# Reading a binder interface on an ArsR-type domain

## The target and its site

The target is an HTH arsR-type domain-containing protein from Micrococcaceae; the sequence shown may be one domain of it. Domains of this family typically bind DNA and help switch genes off.

Target sequence: MPLSLVLHCLLFQTRRLGGECSRTFKPTFRAIDNGKQLAADITAARDRWKDSIKARRDAAAWKIADLLARQPVVNAQLLESRLGLAPATIWRQMQVLEDAGVVQGFDKFKRGRHWRSDEILKALDAFADRSGSPH

The site mixes three kinds of surface. Helices offer greasy side chains such as L7, L10, L124 and F127. A loop carries F109 and two positive residues, K110 and R111. Two more positive residues, R70 and R82, sit close to the binder's first helix.

The binder is an 83-residue minibinder that meets the target mainly through its helices 1 and 3.

Starting binder: DEEEEEEDDEEEEERIIWLMSQLREILEFLTNVIAQGSSPSTARSAAKKAQKRLAKVAKKVLDSPRAKKIIQAFREMFEAAAE

Predicted starting complex, target first:
């Protein structure tokens, strides 16, 4: 949510310039267009999550999903510190999100279980690849 | 051999967790400045502060190609906003 608002405001700034310059060959316009695409990809993922998550409106799963849109790899410590959730709640709510296809859990790490949003990670990787400094 | 590869994968996941935490703080700063109805010059100044903070983050992930690519994309976006 905050990321899409930030990108919206940055894009508003570039609308003042867009009619006078070729967008394809200016790094400034390519970077703004890249940000627009990242915001669109994140929004699309969140829209899909609204349909797939099966939880009460006040469930912590919704707060976790909002966090995942800008923090696509999480562990229990991060969820405890950022959202104030107890461990038992975290495990139940992350199962809800796994069942909905929002996250995938990994439990073979020494530091404990991680969860990842492949949709948001793919959006970030594509964002990075589109900007890719040639060298 | 295999244990070293698992530790490398775990270290990379921890780097991504740390990186996204830093980006979240920077993005929340920018969101707050923009939500206050800031002028274009105030937004440019905030974007330049975001660039400085991102450069400090980048120094801590020099050995992660994935993190460096993500950071470079955000750096280019913040530079565009600062102009």
């Amino acid at each position: 949510m905050p990321l899409s608002l930030v990108l919206h405001c940055l894009l508003f700034q570039t609308r003042r310039l867009g009619g006078e310059c070729s967008r394809t060959f200016k790094p400034t316009f390519r970077a703004i267009d890249n940000g627009k695409q990242l915001a669109a990809d994140i929004t699309a993922a969140r829209d899909r999550w609204k349909d797939s998550i099966k939880a009460r409106r006040d469930a912590a799963a919704w707060k976790i999903a909002d966090l995942l849109a800008r923090q696509p790899v999480v562990n229990a410590q991060l969820l405890e510190s950022r959202l104030g959730l107890a461990p038992a709640t975290i495990w139940r709510q992350m199962q809800v999100l796994e069942d909905a296809g929002v996250v995938q859990g990994f439990d073979k790490f020494k530091r404990g279980r991680h969860w990842r949003s492949d949709e948001i990670l793919k959006a970030l990787d594509a964002f990075a690849d589109r900007s890719g400094s040639p060298h | 051999d295999e244990e070293e590869e698992e530790e490398d994968d775990e270290e990379e996941e921890e780097r991504i967790i740390w990186l996204m935490s830093q980006l979240r703080e920077i993005l929340e700063f920018l969101t707050n400045v923009i939500a206050q109805g800031s002028s274009p010059s105030t937004a440019r100044s905030a974007a330049k502060k975001a660039q400085k903070r991102l450069a400090k983050v980048a120094k801590k992930v020099l050995d992660s190609p994935r993190a460096k690519k993500i950071i470079q994309a955000f750096r280019e976006m913040f530079e565009a906003a600062a102009e």

Every structure here is computed, and every change in binding is predicted rather than measured. Each round compares a variant with the current lead, which at first is this starting design.

## The positive loop and helix 3

Begin near the start of helix 1, where the binder's E10 lies against the target's F109, K110 and R111. Its side chain hydrogen-bonds to the backbone of K110 and R111, and it forms a salt bridge with R111. Should E10I be considered a gain-of-binding variant? No, predicted binding is neutral, and the current lead stays. I10 now rests only on K108, while the neighboring E7 loses K110 and E13 loses F109. The contacts don't explain why so much can go at so little predicted cost.

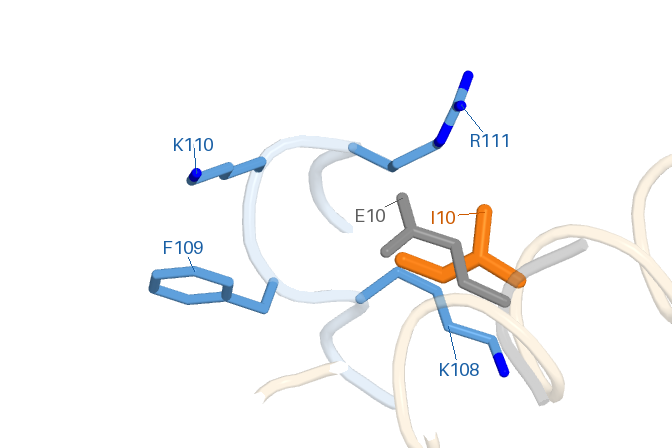
E10I on the binder, with the target's K108, F109, K110 and R111; the old side chain is gray, the new one orange and the target's residues blue. Throughout, dashed lines are the polar contacts of just the one model drawn; the text goes by what most predictions agree on, which may be fewer bonds.

The next round combines three mutations: E28K, R66S and A73M. In the current lead, E28 makes only marginal contact with the target's R70, R66 forms a salt bridge with D125, and A73 sits against F127. Which better describes the triple variant: a stronger binder than the current lead, or a weaker one? A far weaker one, by prediction, so it is set aside. The model gives no trustworthy placement, so there are no new contacts to read. Serine cannot replace arginine's charge opposite D125, which may contribute, but the three mutations can't be separated.

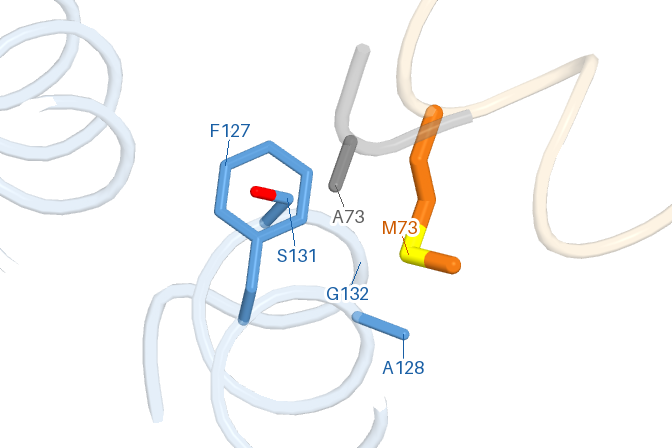
A73M on helix 3 of the binder, with the target's F127, A128, S131 and G132.

Further along helix 3, the binder's E76 touches the target's S131. Does E76I weaken or strengthen binding to the target? Neither; the prediction is steady, and the lead is unchanged. I76 only grazes A31 and S131, though nearby M77 picks up F127. Probably little changes because E76 had no charged partner to lose.

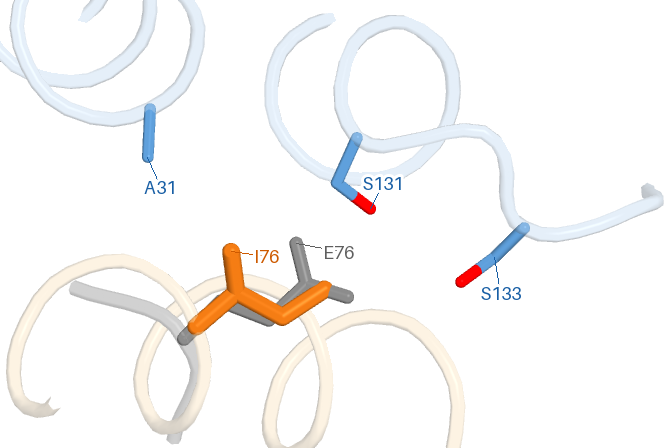
E76I on the binder, with the target's A31, S131 and S133.

## The middle of helix 1 and the end of helix 3

Another triple follows: E13L, I17M and I34Y, all on helix 1. E13 touches the target's F109 and forms a salt bridge with R116. I17 lies on V73, and its backbone hydrogen-bonds to Q71. I34 sits against C9. Say whether this combination raises binding. It does, and by a large predicted margin, so all three mutations carry forward into a new current lead. L13 now meets V73 and F106. M17 keeps the backbone bond to Q71 and reaches V73, V74, N75, L78 and H114. Y34 has no steady contact, and E10 loses its salt bridge with R111. The longer methionine probably helps by covering more greasy surface, but this round cannot divide the credit.

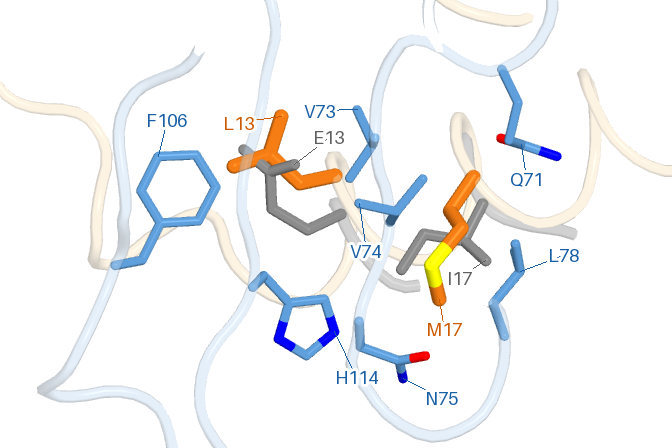
I17M and E13L on the binder, with the target's Q71, V73, V74, N75, L78, F106 and H114.

From this lead, consider L13I, R24N and F74Q together. L13 touches the target's V73 and F106; R24 lies on R82, a residue of like charge; F74, on helix 3, covers L124 and F127. So if I introduce all three, does binding go down? Yes, it is predicted to drop sharply, and the lead stays. Again the model offers no dependable pose. Swapping aromatic F74 for polar glutamine beside greasy residues is a plausible contributor, though nothing here isolates it.

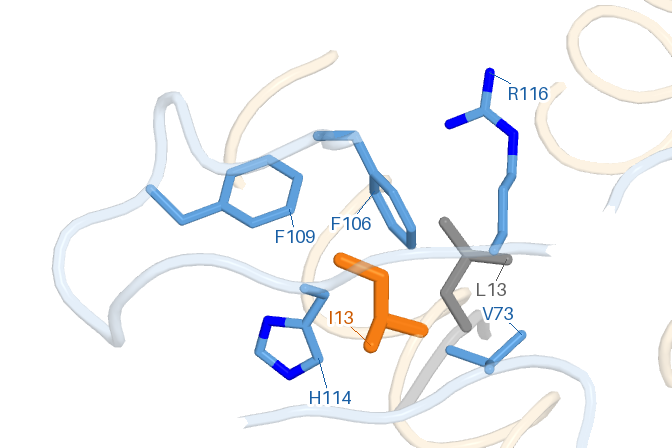
L13I on the binder, with the target's V73, F106, F109, H114 and R116.

Near the end of helix 3, A81 has no steady contact with the target in the current lead. Estimate whether A81F improves, impairs, or maintains binding. It likely improves it, according to the prediction, and F81 joins the lead. The new ring lies against L10, L11, T14 and I32, while L13 loses F106. A large aromatic side chain probably covers greasy surface that alanine is too small to reach.

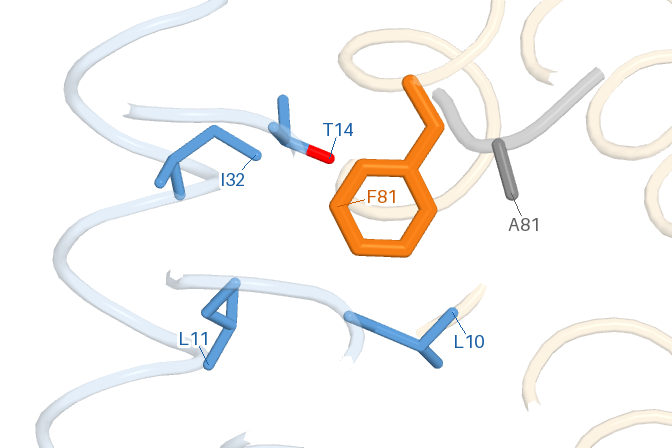
A81F on the binder, with the target's L10, L11, T14 and I32.

## From K110 to the far end of helix 1

Return to the binder's E7, which touches the target's K110 and forms a salt bridge with it. Should E7Q be considered a gain-of-binding variant? No, binding is predicted to be neutral, so E7 remains. Q7 still touches K110 but, having no charge, loses the salt bridge. That pairing seems to contribute little by itself.

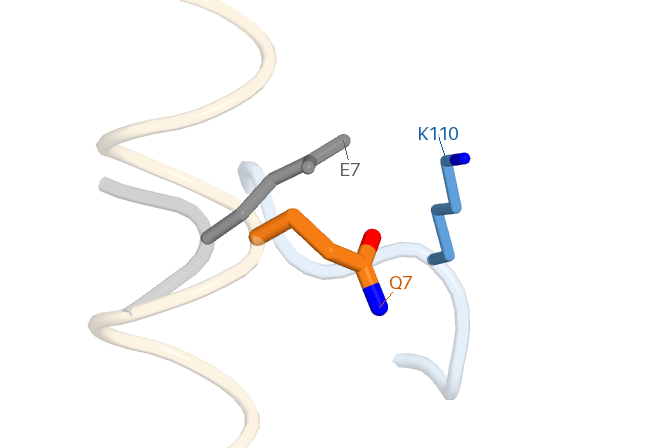
E7Q on the binder, with the target's K110.

Farther along the same helix, L30 rests on the target's L10. Which better describes the L30Y variant: a stronger binder than the current lead, or a weaker one? Neither; it is predicted to bind equivalently, and L30 stays. Y30 hydrogen-bonds to Q13 instead. Nearby, T31 trades M1 for C9, and E76 now hydrogen-bonds to S131 rather than resting against it. A polar contact gained may roughly offset the greasy one lost.

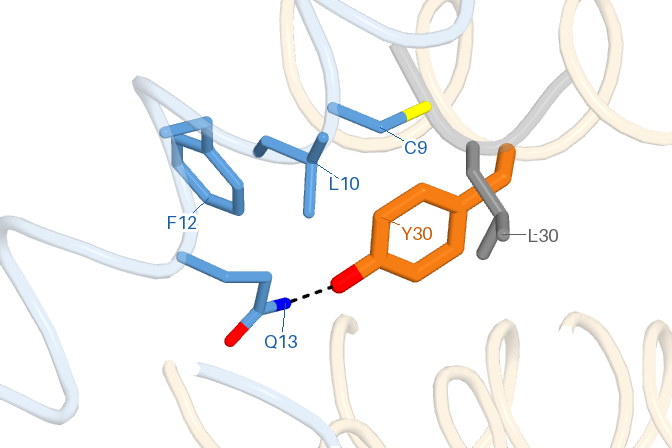
L30Y on the binder, with the target's C9, L10, F12 and Q13.

Now take E7 further and reverse its charge. It still has its contact and salt bridge with the target's K110. Does E7K weaken or strengthen binding to the target? Neither; predicted binding holds steady, and the lead is unchanged. K7 has no steady contact, as might be expected when two positive side chains meet. With E7Q also level, this position looks tolerant.

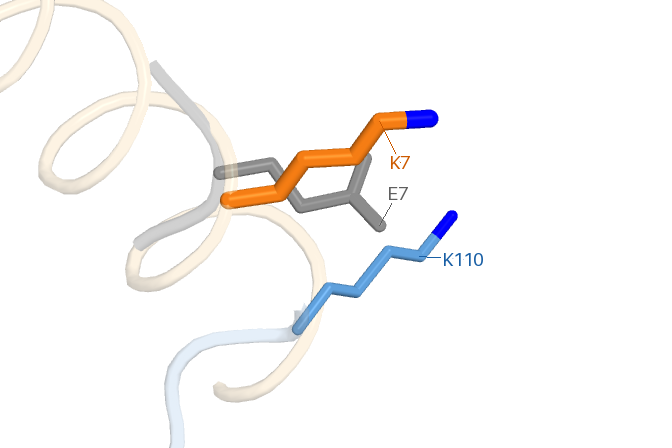
E7K on the binder, with the target's K110.

Helix 3's F74, last seen within a triple, now changes alone. It covers the target's L124 and F127. Say whether F74T raises binding. It doesn't; the prediction is that it lowers it, and F74 stays. T74 makes only slight contact with F127, and on helix 1 L27 loses V6 while T31 loses M1. Threonine is smaller and more polar, so it probably leaves greasy surface uncovered.

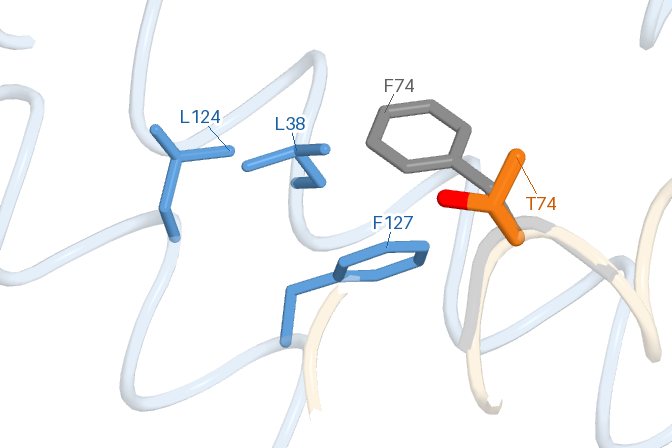
F74T on the binder, with the target's L38, L124 and F127.

T31, on helix 1, touches the target's M1. So if I introduce T31I, does binding go down? Yes, it is predicted to drop, and T31 is kept. Yet I31 reaches V6 and L10, and E76 gains a hydrogen bond to S131. The one listed loss is Y34's contact with Q13. These contacts don't clearly explain the result, a reminder that more greasy contact is not always a better prediction.

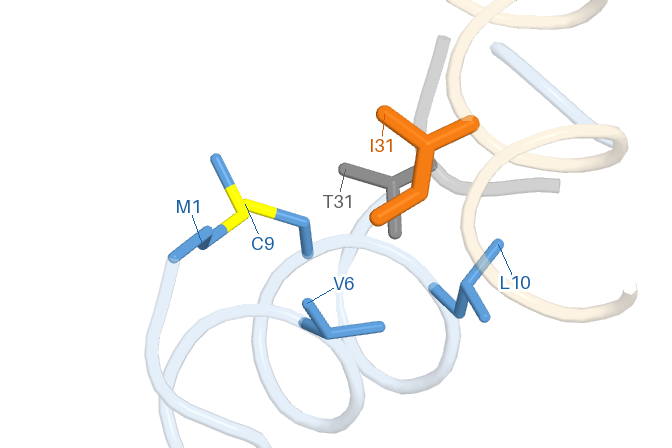
T31I on the binder, with the target's M1, V6, C9 and L10.

## Helix 1 against the strand, and its neighbors

M17 spans the target's V73, V74, N75, L78 and H114. Estimate whether M17G improves, impairs, or maintains binding. It likely impairs it, the model predicts, so M17 stays. G17 has only faint contact with Q71 and V73. E10 loses K110 and its hydrogen bonds to the backbone of K110 and R111, though E10 and L13 both gain F106. Glycine has no side chain with which to cover the surface methionine held.

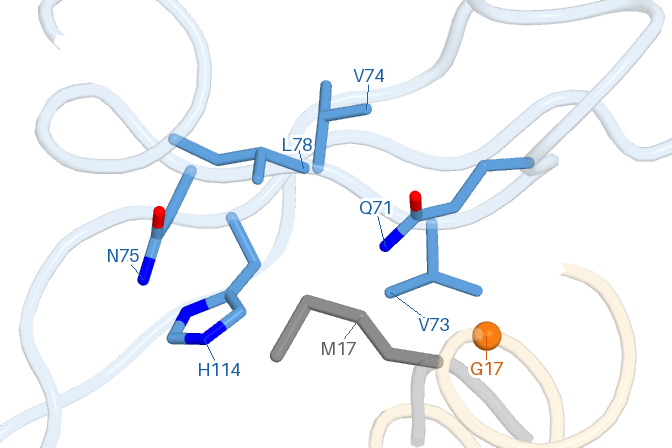
M17G on the binder, with the target's Q71, V73, V74, N75, L78 and H114.

On helix 3, R66 forms a salt bridge with the target's D125. Should R66Y be considered a gain-of-binding variant? No, it is predicted to lose binding, and R66 remains. Y66 does hydrogen-bond to D125 and rest against it. Elsewhere E3 gains a salt bridge with K110, D9 gains F109 and E10 gains R111, while L13 loses R116 and M17 loses H114. Neutral tyrosine probably cannot replace a positive charge facing a negative one.

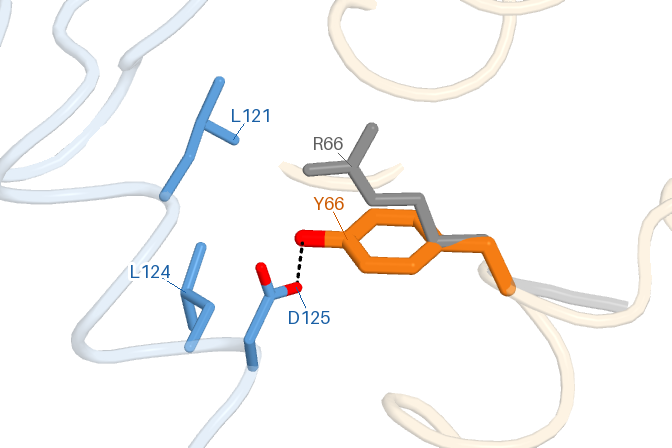
R66Y on the binder, with the target's L121, L124 and D125.

Also on helix 3, M77 lies against the target's L7. Which better describes the M77L variant: a stronger binder than the current lead, or a weaker one? Neither; it is expected to bind equivalently, and M77 stays. L77 contacts I32 instead, while E10 gains R111 and E76 a hydrogen bond to S131. Both side chains are greasy and similar in size, which probably explains the tie.

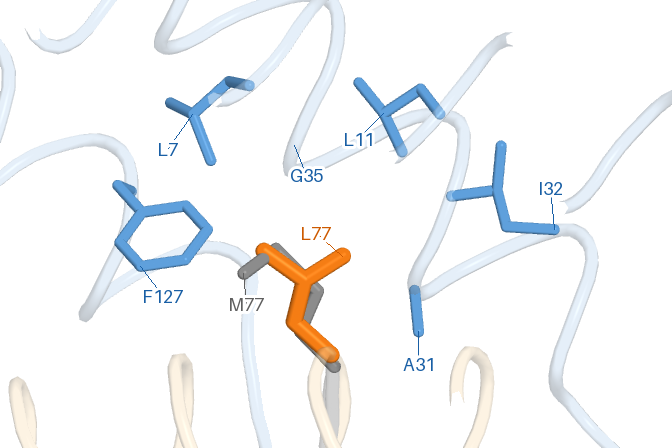
M77L on the binder, with the target's L7, L11, A31, I32, G35 and F127.

Back on helix 1, R24 rests on the target's R70 and lies close to R82, so positive charges crowd together. Does R24Q weaken or strengthen binding to the target? It strengthens it, by prediction, and Q24 enters the lead. Q24 hydrogen-bonds to both R70 and R82 and still touches R70. M17 loses H114, L27 loses V6 and T31 loses M1, but relief from like-charge repulsion probably outweighs this.

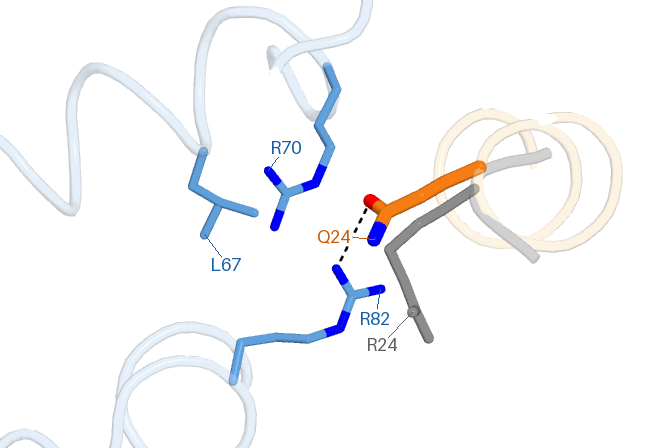
R24Q on the binder, with the target's L67, R70 and R82.

## The acidic face of helix 1, with helix 3

E10M, E14M and I70P come together. E10 touches the target's F109 and K110, and its side chain hydrogen-bonds to the backbone of K110 and R111. E14 touches R111 and H114, with a salt bridge to the first and a hydrogen bond to the second. I70, on helix 3, only skims L124, D125, F127 and A128. Say whether the trio raises binding. It doesn't; predicted binding falls, and the lead is kept. M10 meets F109, R111 and H114, but M14 has no steady contact, and P70 only skims F127 and A128. E7 shifts its salt bridge from K110 to R111, K69 gains A128 and L13 loses F109. Losing E14's charge opposite R111 may matter, but the trio hides each mutation's share.

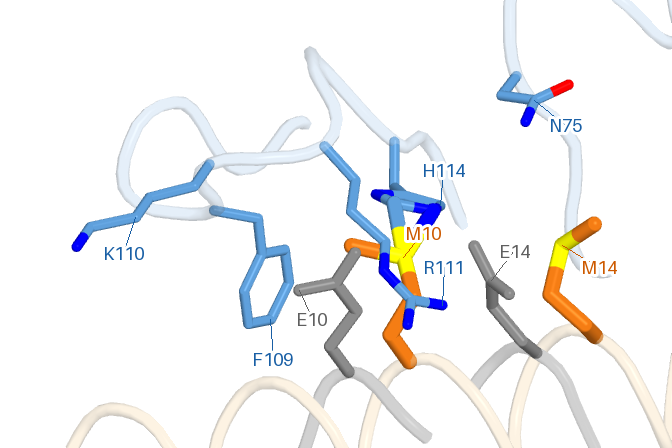
E10M and E14M on the binder, with the target's N75, F109, K110, R111 and H114.

Finally, E10L joins A73L and F74Y. E10 has the contacts just described, while A73 and F74 both lie against the target's F127. So if I introduce all three, does binding go down? Yes, it is predicted to drop steeply, and the lead stands. L10 meets F106 and K108, L73 keeps F127, and Y74 has no steady contact. E7 loses K110 and L13 swaps F109 for F106, while E11 gains a salt bridge with R111 and T31 gains M1. Losing the aromatic contact at 74 is a likely contributor, though not an isolated one.

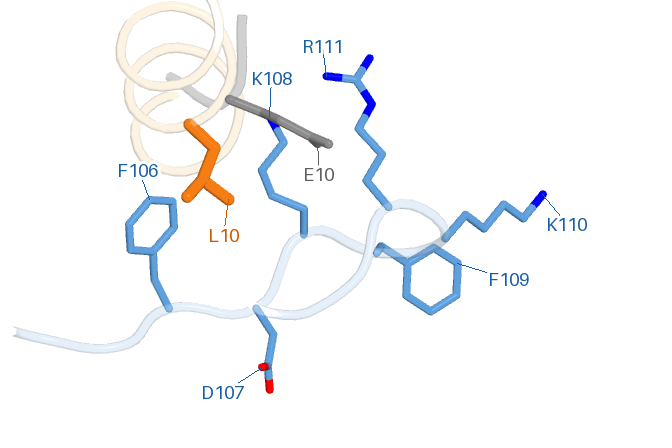
E10L on the binder, with the target's F106, D107, K108, F109, K110 and R111.

The best design overall is therefore the lead carrying E13L, I17M, R24Q, I34Y and A81F. It is predicted to bind far better than the starting design.

Final binder: DEEEEEEDDEEELERIMWLMSQLQEILEFLTNVYAQGSSPSTARSAAKKAQKRLAKVAKKVLDSPRAKKIIQAFREMFEAFAE

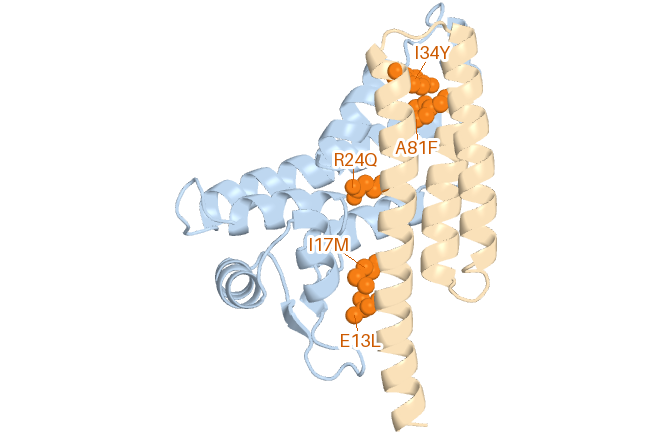
The whole final complex, with the target pale blue, the binder pale orange and the side chains that differ from the start as orange spheres.

## What this target wants from a binder

The predictions favor greasy side chains of the right size where the target is greasy. On helix 1, that means M17 over V73, V74 and L78, with glycine to be avoided. L13 suits V73 and F109, but it arrived alongside M17 and Y34, so its own value is unsettled. On helix 3, the predictions favor F74 against F127 and F81 against L10, L11 and I32. Threonine at 74 is predicted to cost binding, and glutamine and tyrosine appear there only in losing combinations. Position 77 accepts methionine or leucine.

Charge needs matching to its surroundings. Beside R70 and R82, the predictions favor neutral, polar Q24 over arginine; asparagine was tried only within a losing group. Facing D125, they favor R66 over tyrosine. E14 suits R111 and H114, though its loss was never tested alone. E10 is less clear: isoleucine was level in the starting design, while methionine and leucine came only in losing groups.

Other positions look forgiving. E7 tolerates glutamine or lysine, L30 tolerates tyrosine, and E76 tolerated isoleucine in the starting design. T31 is best left alone, since isoleucine there is predicted to weaken binding despite its added greasy contacts.